# Fitting a nanobody to a thioredoxin-like fold

The surface this nanobody covers is a patch of helices bordered by loop residues and the target's C-terminal tail, with a mixture of hydrophobic and charged side chains. It belongs to a thioredoxin-like fold domain-containing protein from unclassified Paracoccaceae.

Target sequence: MRKLIQTTVTAVMIATAQASAAYELIMVEQQGCHYCERWKEEIGPIYPKTDVGMFAPIRMVDITNVDSTPEIAAAVVFTPTFIITDGERELTRMEGYMSEDFFWGVLEMILERETEFKATGR

Starting nanobody: QVQLQESGGGLVQAGGSLRLSCAASGNISSINRMGWYRQAPGKEREFVASISWIGSTNYADSVKGRFTISRDNAKNTVYLQMNSLKPEDTAVYYCAVRKSYRLVGDTDPDYWGQGTQVTVSS

Modelled complex:
């Protein structure tokens, strides 16, 4: 009597937890940039404590390193330039720094449009 | 100091409309986020809508599609157009001003108006 070898195919169910994209805010800066220093004084200390700052942590890139930064999709001609990435690619950018309230308003609008970010409704 | 003066409240039949106004005066930044909260009898105060200087809006789910917030920066005035009013919209409506950013865990407005009564009869 030939015993048939039963091959049990164990289906491995891969529970894919949807990993959140690792969003970043890249600030392209350079030495001697007056508006970069204003941003660092006015926004810098607060940014990591905010809901947008937790969602898209800041990363500084000197303008001389733009070509070696693969997330940055195009040349940078203004400093500061703020670039929102999903951790791999540039989604959009915001050139210049005008004021605190303008920075926060535009950044929130971009994140709500381009990402799954939801302001707390306030 | 910032002072907020609401107007436009009143009595209206269900299905009707009202337009609330809130004029801001004092040392207000024209870039701050302004909004509306409401408190019904026996309930906690709840968020209704907000708008930033640049026009970014947020709405509570219960009012989306019925209420529209707008802002006249030249007059430092925010408006709430309330359409398709329901008895459940009966409340004191408060104008409020908040910072343009949100610290994690901090959702409270910085300045409040005195409130205006909206009563929706069935």
């Amino acid at each position: 009597m030939r015993k048939l070898i039963q091959t049990t195919v164990t289906a491995v169910m891969i529970a894919t937890a949807q990993a959140s994209a690792a969003y970043e805010l890249i600030m392209v800066e350079q030495q001697g940039c007056h508006y970069c220093e204003r941003w660092k004084e006015e926004i810098g200390p607060i940014y990591p404590k905010t809901d947008v700052g937790m969602f898209a942590p800041i990363r500084m890139v000197d303008i001389t390193n733009v070509d070696s930064t693969p997330e940055i999709a195009a040349a940078v001609v203004f400093t500061p330039t703020f670039i929102i990435t999903d951790g791999e690619r540039e989604l959009t950018r915001m050139e210049g720094y005008m004021s605190e309230d303008f920075f926060w308003g535009v950044l929130e609008m971009i994140l709500e449009r381009e990402t799954e970010f939801k302001a707390t409704g306030r | 100091q910032v002072q907020l003066q609401e107007s436009g409240g009143g009595l209206v039949q269900a299905g009707g409309s009202l337009r609330l106004s809130c004029a801001a005066s004092g040392n207000i930044s024209s870039i701050n986020r302004m909004g509306w909260y409401r408190q019904a009898p026996g309930k906690e105060r709840e968020f209704v809508a907000s708008i930033s200087w640049i026009g970014s809006t947020n709405y509570a789910d219960s009012v989306k599609g019925r209420f529209t917030i707008s802002r006249d920066n030249a007059k430092n005035t925010v408006y709430l157009q309330m359409n398709s009013l329901k008895p459940e919209d009966t409340a004191v409506y408060y104008c409020a001003v908040r910072k343009s950013y949100r610290l994690v865990g901090d959702t409270d407005p910085d300045y409040w108006g005195q409130g205006t009564q909206v009563t929706v009869s069935s």

All structures and binding outcomes here are predictions, and none has been tested by experiment. Residues are numbered sequentially along each chain, with no antibody numbering scheme. Each round mutates the template, meaning the best design so far, in its framework or its three binding loops, CDR1 to CDR3.

## CDR3 and CDR1 along the helices and tail

What happens when R98S shortens an arginine at the base of the binder's CDR3? The mutation is expected to reduce affinity. R98 only grazes target R122, yet with serine the complex has no reliable predicted arrangement. So faint a contact does not explain the loss, and the long side chain may instead help support the loop.

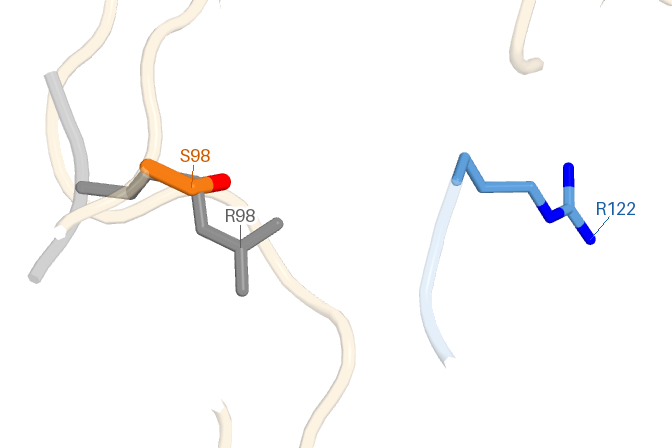
R98S near target R122, with the old side chain in gray, the new one in orange and the target in blue. Dashes in these pictures mark polar contacts in a single prediction; only those that persist from model to model count as bonds in the text.

How does R102I, farther along CDR3, compare? Predicted affinity is about the same, and the template stays. Binder R102 forms a salt bridge with target D51 and rests against target T120. Isoleucine gives up both, but still touches D51 and keeps the hydrogen bond between their backbones. That main-chain pairing may matter more than the charge.

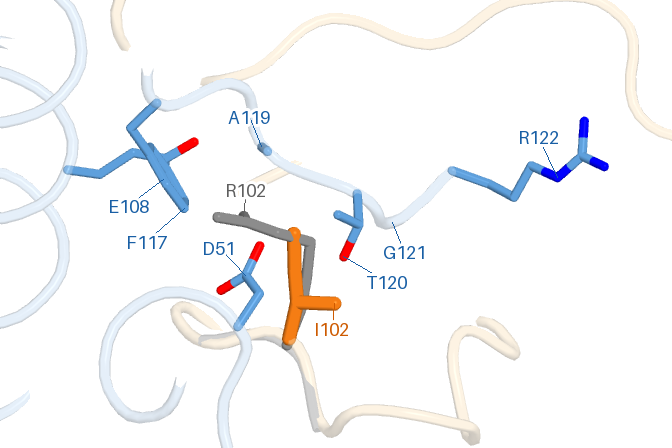
R102I with target D51, E108, F117 and tail residues A119 to R122.

What does an aromatic ring do in CDR1, as N32Y? It is computed to be neutral and is not kept. The asparagine has no steady partner, whereas the tyrosine lies against target D101. Binder I31 also reaches target F102 and binder R33 pairs with target E112, while binder S100 loses its hydrogen bond to D101. New contacts need not add up to a better interface.

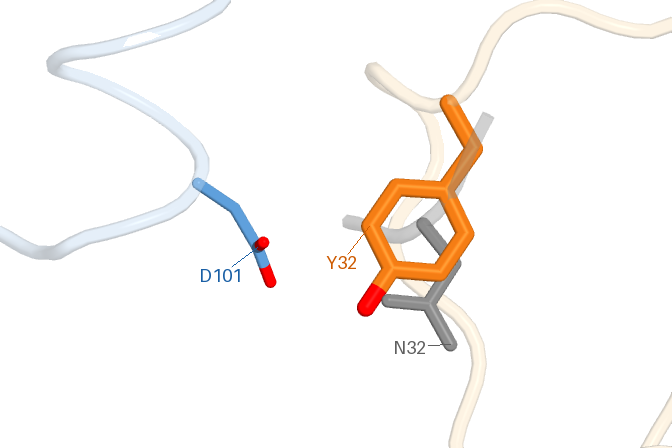
N32Y beside target D101.

And a ring in CDR3, as T107F? This is computed to be unfavorable. The threonine merely brushes target R122, and with phenylalanine the binder cannot be placed with confidence. The ring may be too bulky for this spot, or may alter the loop's shape.

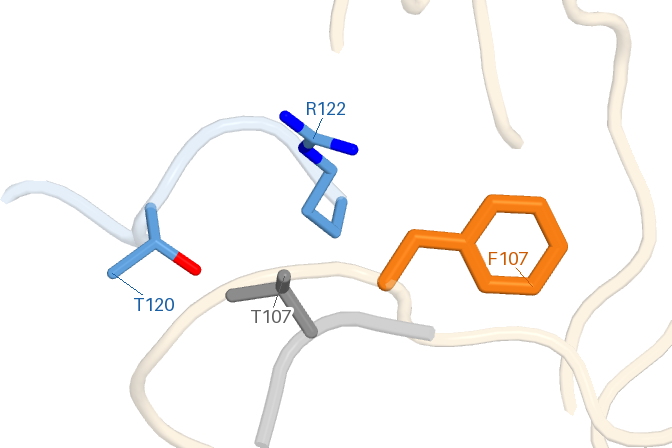
T107F laid onto the template's pose, with target T120 and R122.

What follows when Y101Q replaces a CDR3 tyrosine with glutamine? Affinity is expected to fall sharply. Binder Y101 nestles against target I46, T50 and W104, a largely hydrophobic patch that suits a broad ring. The variant has no dependable binding mode, probably because a slimmer, polar side chain cannot cover that patch.

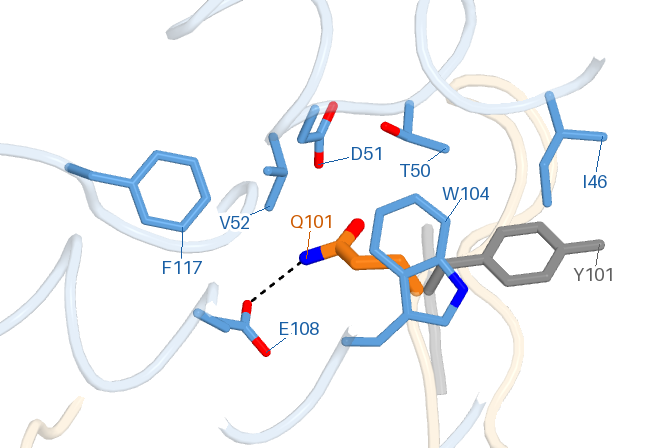
Y101Q among target residues including I46, T50 and W104.

Does it matter if one hydrophobic CDR1 residue replaces another, as in I31F? Yes, this is expected to enhance affinity, and it becomes the template. Isoleucine hardly reaches target D101, while phenylalanine sits against both D101 and F102. The ring's longer reach and aromatic neighbor plausibly outweigh the hydrogen bond lost between binder S100 and target D101.

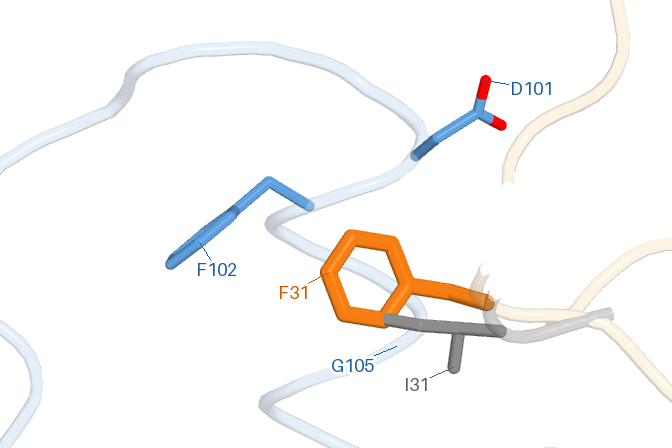
I31F with target D101, F102 and G105, the old binder laid onto the new pose.

With F31 in the binder, how does T107F fare? It is computed to be strongly unfavorable. Again a glancing contact with target R122 gives way to an uncertain pose. Two losses on different templates suggest that the ring itself is a poor fit, although the contacts do not show why.

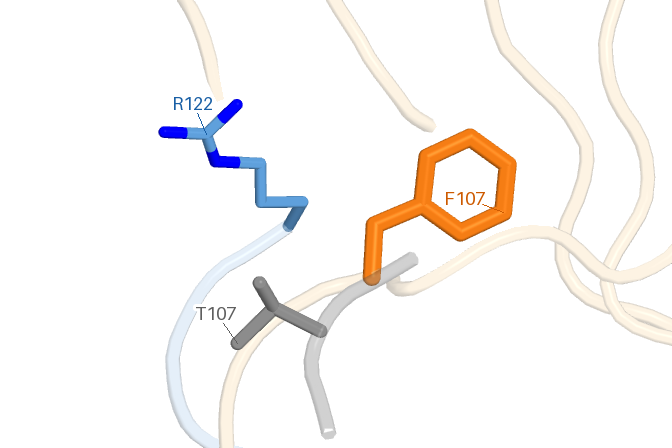
T107F laid onto the template's pose beside target R122.

What if S100P puts a proline into CDR3? Little change in affinity is expected, so serine stays. Either residue leans on target W104, and with proline binder T107 also settles against target R122. The loop apparently tolerates a more constrained backbone here.

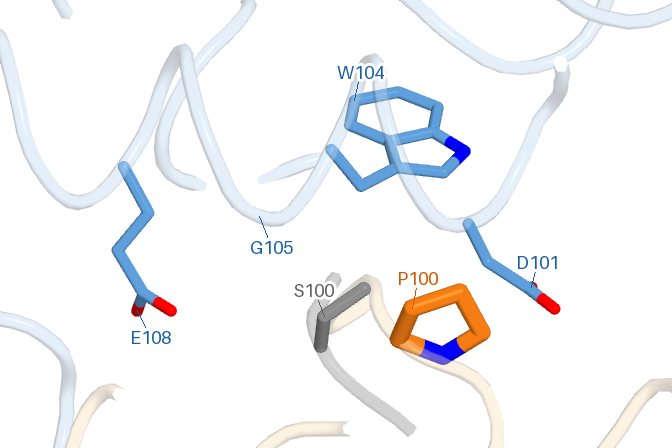
S100P with target D101, W104, G105 and E108.

What comes of R33Q/L103D, which removes a positive charge from CDR1 and adds a negative one to CDR3? The pair is expected to reduce affinity greatly. In the template, binder R33 skims target R122 and binder L103 lies along target K49, but the variant finds no convincing pose. Aspartate might seem a natural partner for lysine, yet leucine may be using the lysine's hydrocarbon stem. A more negative binder may also suit this acid-rich site poorly. Neither mutation can be blamed alone.

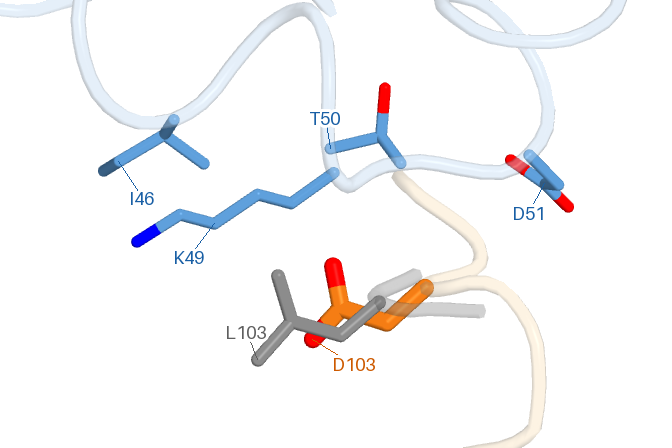
L103D laid onto the template's pose, with target I46, K49, T50 and D51.

## CDR2 and the loops around it

How does the interface respond to a much larger CDR2 side chain, S50W? The computed effect is neutral, and the template is unchanged. Tryptophan makes fuller contact with target R122 than serine does. Binder R33 gains contact with target A119 and binder R102 adds a backbone hydrogen bond to target D51, but R102 leaves target T120 and binder S100 leaves target W104. The gains and losses seem to cancel.

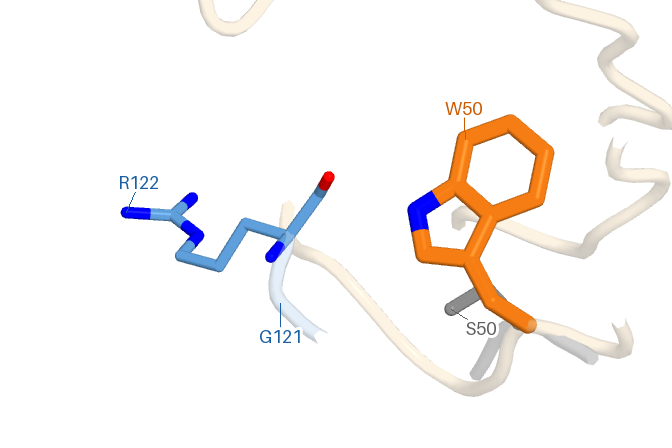
S50W beside target G121 and R122.

What about T57A/R98L, one mutation in CDR2 and one in CDR3? Together they are computed to be favorable, and both enter the template. Position 57 has no steady target contact before or after, and leucine gives up the arginine's faint contacts with target E108 and R122. Elsewhere, binder N58 gains a hydrogen bond to the backbone of target R122, and binder S100 regains its bond to target D101, while binder S29 stops resting against D101.

The benefit therefore looks indirect, and cannot be assigned to either mutation. Leucine may supply bulk at the loop's base that serine lacks, which would fit the earlier R98S result.

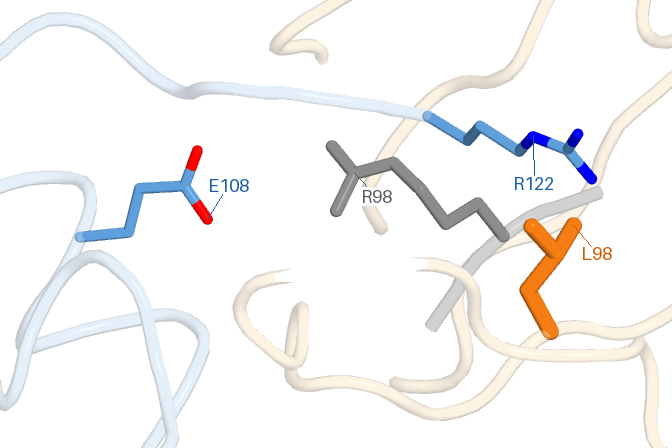
R98L with target E108 and R122.

On this template, what does S100P do? Predicted affinity again holds level, and proline is not adopted. Serine hydrogen-bonds to target D101 and touches W104. Proline meets target W104, G105 and E108 and makes a backbone hydrogen bond with R122. Binder R33 gains salt bridges to target E108 and E112 as binder R102 loses those to D51 and E108, in what looks like an even trade.

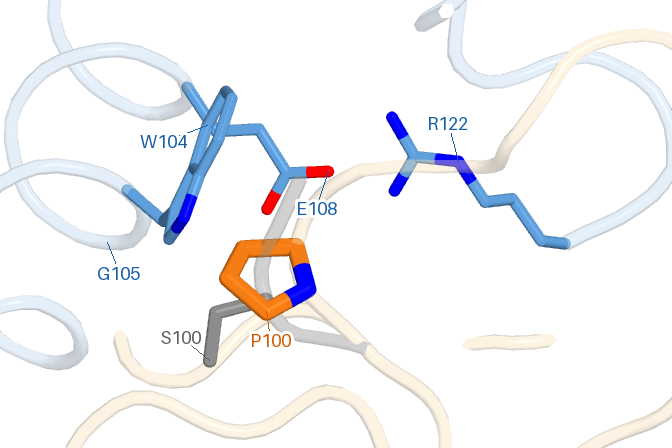
S100P with target W104, G105, E108 and R122, the old binder laid onto the new pose.

What happens when F31G/S100G puts glycine in both CDR1 and CDR3? A large reduction in affinity is expected. G31 scarcely reaches target D101 and F102, where the ring sits in the template. G100 exchanges contacts with target D101 and W104 for a backbone hydrogen bond to R122, and binder R102 loses its salt bridge to target D51. Removing the ring is a likely cost, as is added flexibility, but this round cannot separate the two mutations.

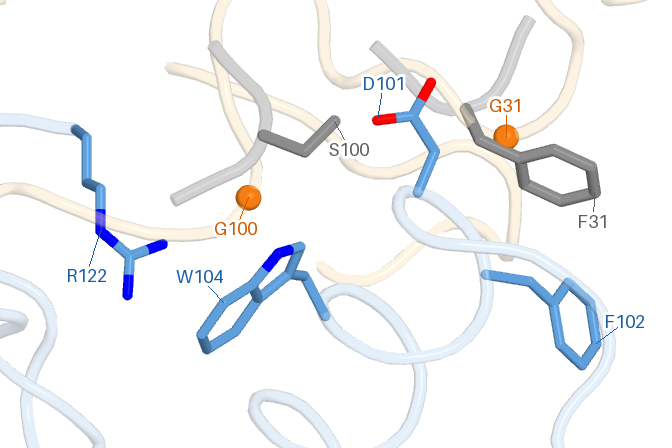
F31G and S100G with target D101, F102, W104 and R122.

What difference does one methyl group make, in the CDR2 mutation S50T? It is expected to enhance affinity and joins the template. Serine hydrogen-bonds to the backbone of target R122, whereas threonine rests against that residue. Binder N58 also loses its bond to R122, but binder S29 now lies against target D101, binder F31 reaches target G105, and binder W53 hydrogen-bonds to the G105 backbone. Tryptophan also contacts R122 without benefit, on an earlier template, so the gain may come from how the small branched residue seats the binder against the helix.

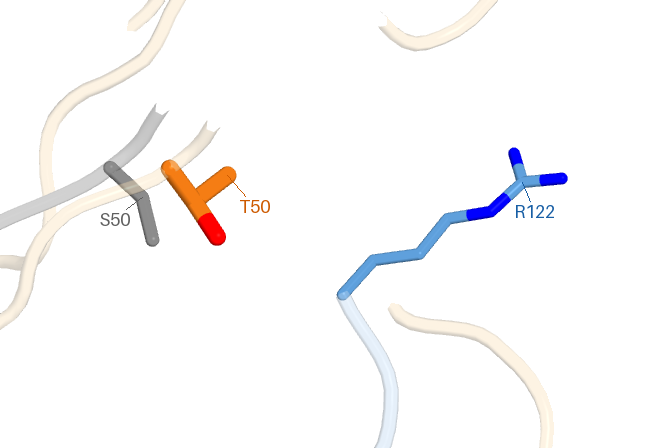
S50T next to target R122.

How does the design respond now if F31I restores the original CDR1 residue? The reversal is computed to be highly unfavorable. Phenylalanine spans target D101, F102 and G105, while isoleucine retains only a light touch on D101. Binder W53 gains contact with target F102 but loses M109 and its hydrogen bond to G105. This single mutation isolates the value of the ring, which may also help position its neighbors.

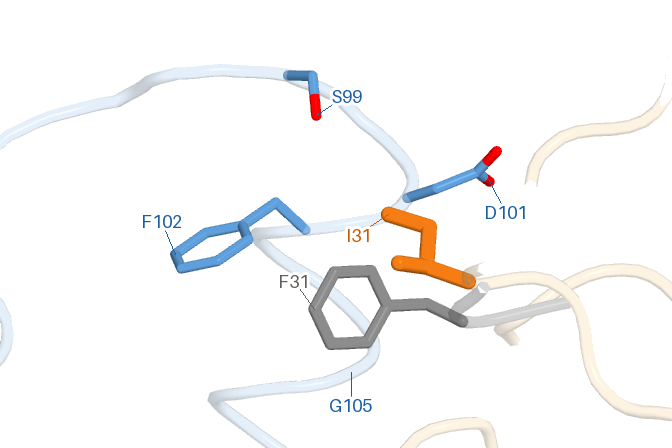
F31I with target S99, D101, F102 and G105.

What results from S52R/R102Y, which adds an arginine to CDR2 and replaces one in CDR3? The combination is expected to reduce affinity severely, and the template stands. Binder S52 only just meets target E108. Binder R102 pairs backbones with target D51, touches A119 and forms salt bridges with D51 and E108. The variant cannot be positioned reliably. Since R102I is tolerated on the starting design, lost charge may not be the whole story, and either new side chain could crowd the interface.

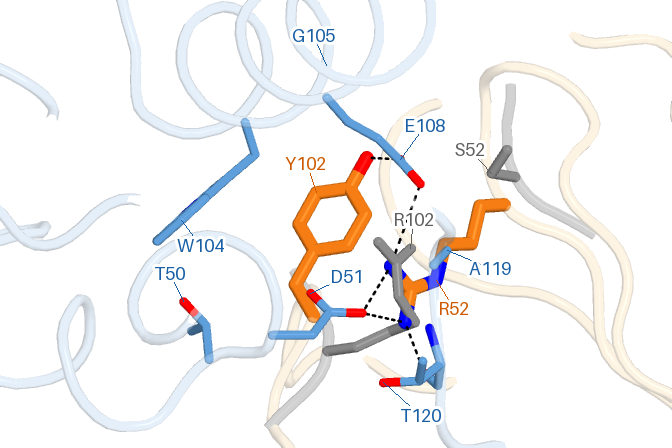
S52R and R102Y with target residues including D51, W104, E108 and A119.

## The interface as a whole

The best design carries I31F/S50T/T57A/R98L. Together these mutations are expected to enhance affinity greatly over the start, and the interface is predicted with confidence.

Final sequence: QVQLQESGGGLVQAGGSLRLSCAASGNISSFNRMGWYRQAPGKEREFVATISWIGSANYADSVKGRFTISRDNAKNTVYLQMNSLKPEDTAVYYCAVLKSYRLVGDTDPDYWGQGTQVTVSS

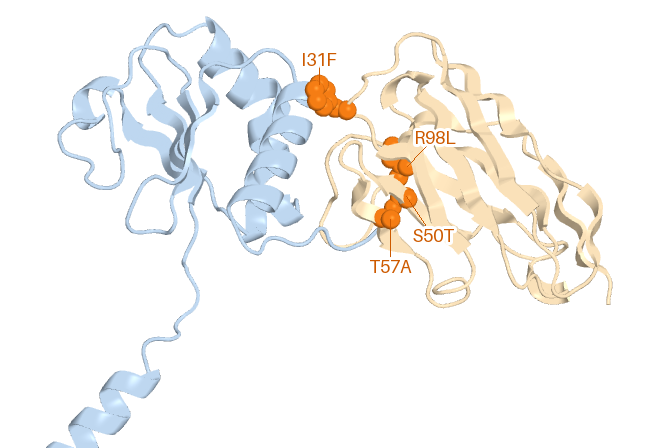
The whole final complex, with the target in pale blue, the binder in pale orange and the side chains that differ from the start as orange spheres.

The predictions favor two aromatic anchors on the binder: F31 against target D101, F102 and G105, and Y101 against target I46, T50 and W104. Beside Y101, binder R102 and V104 pair their backbones with target D51 and K49, and L103 lies along K49. Binder W53 and I54 cover the helix around target M109, though no round tests them.

At the tail, target R122 is held by binder R33, F47, T50 and the acidic D106, with threonine the preferred residue among those tried at binder position 50. Leucine at 98 is favored in combination with alanine at 57, although neither steadily touches the target, and position 100 accepts serine or proline.

On the binder, the predictions argue against giving up either aromatic anchor, shrinking position 98 to serine or placing phenylalanine at 107. They also disfavor R33Q/L103D and S52R/R102Y, each judged only as a pair.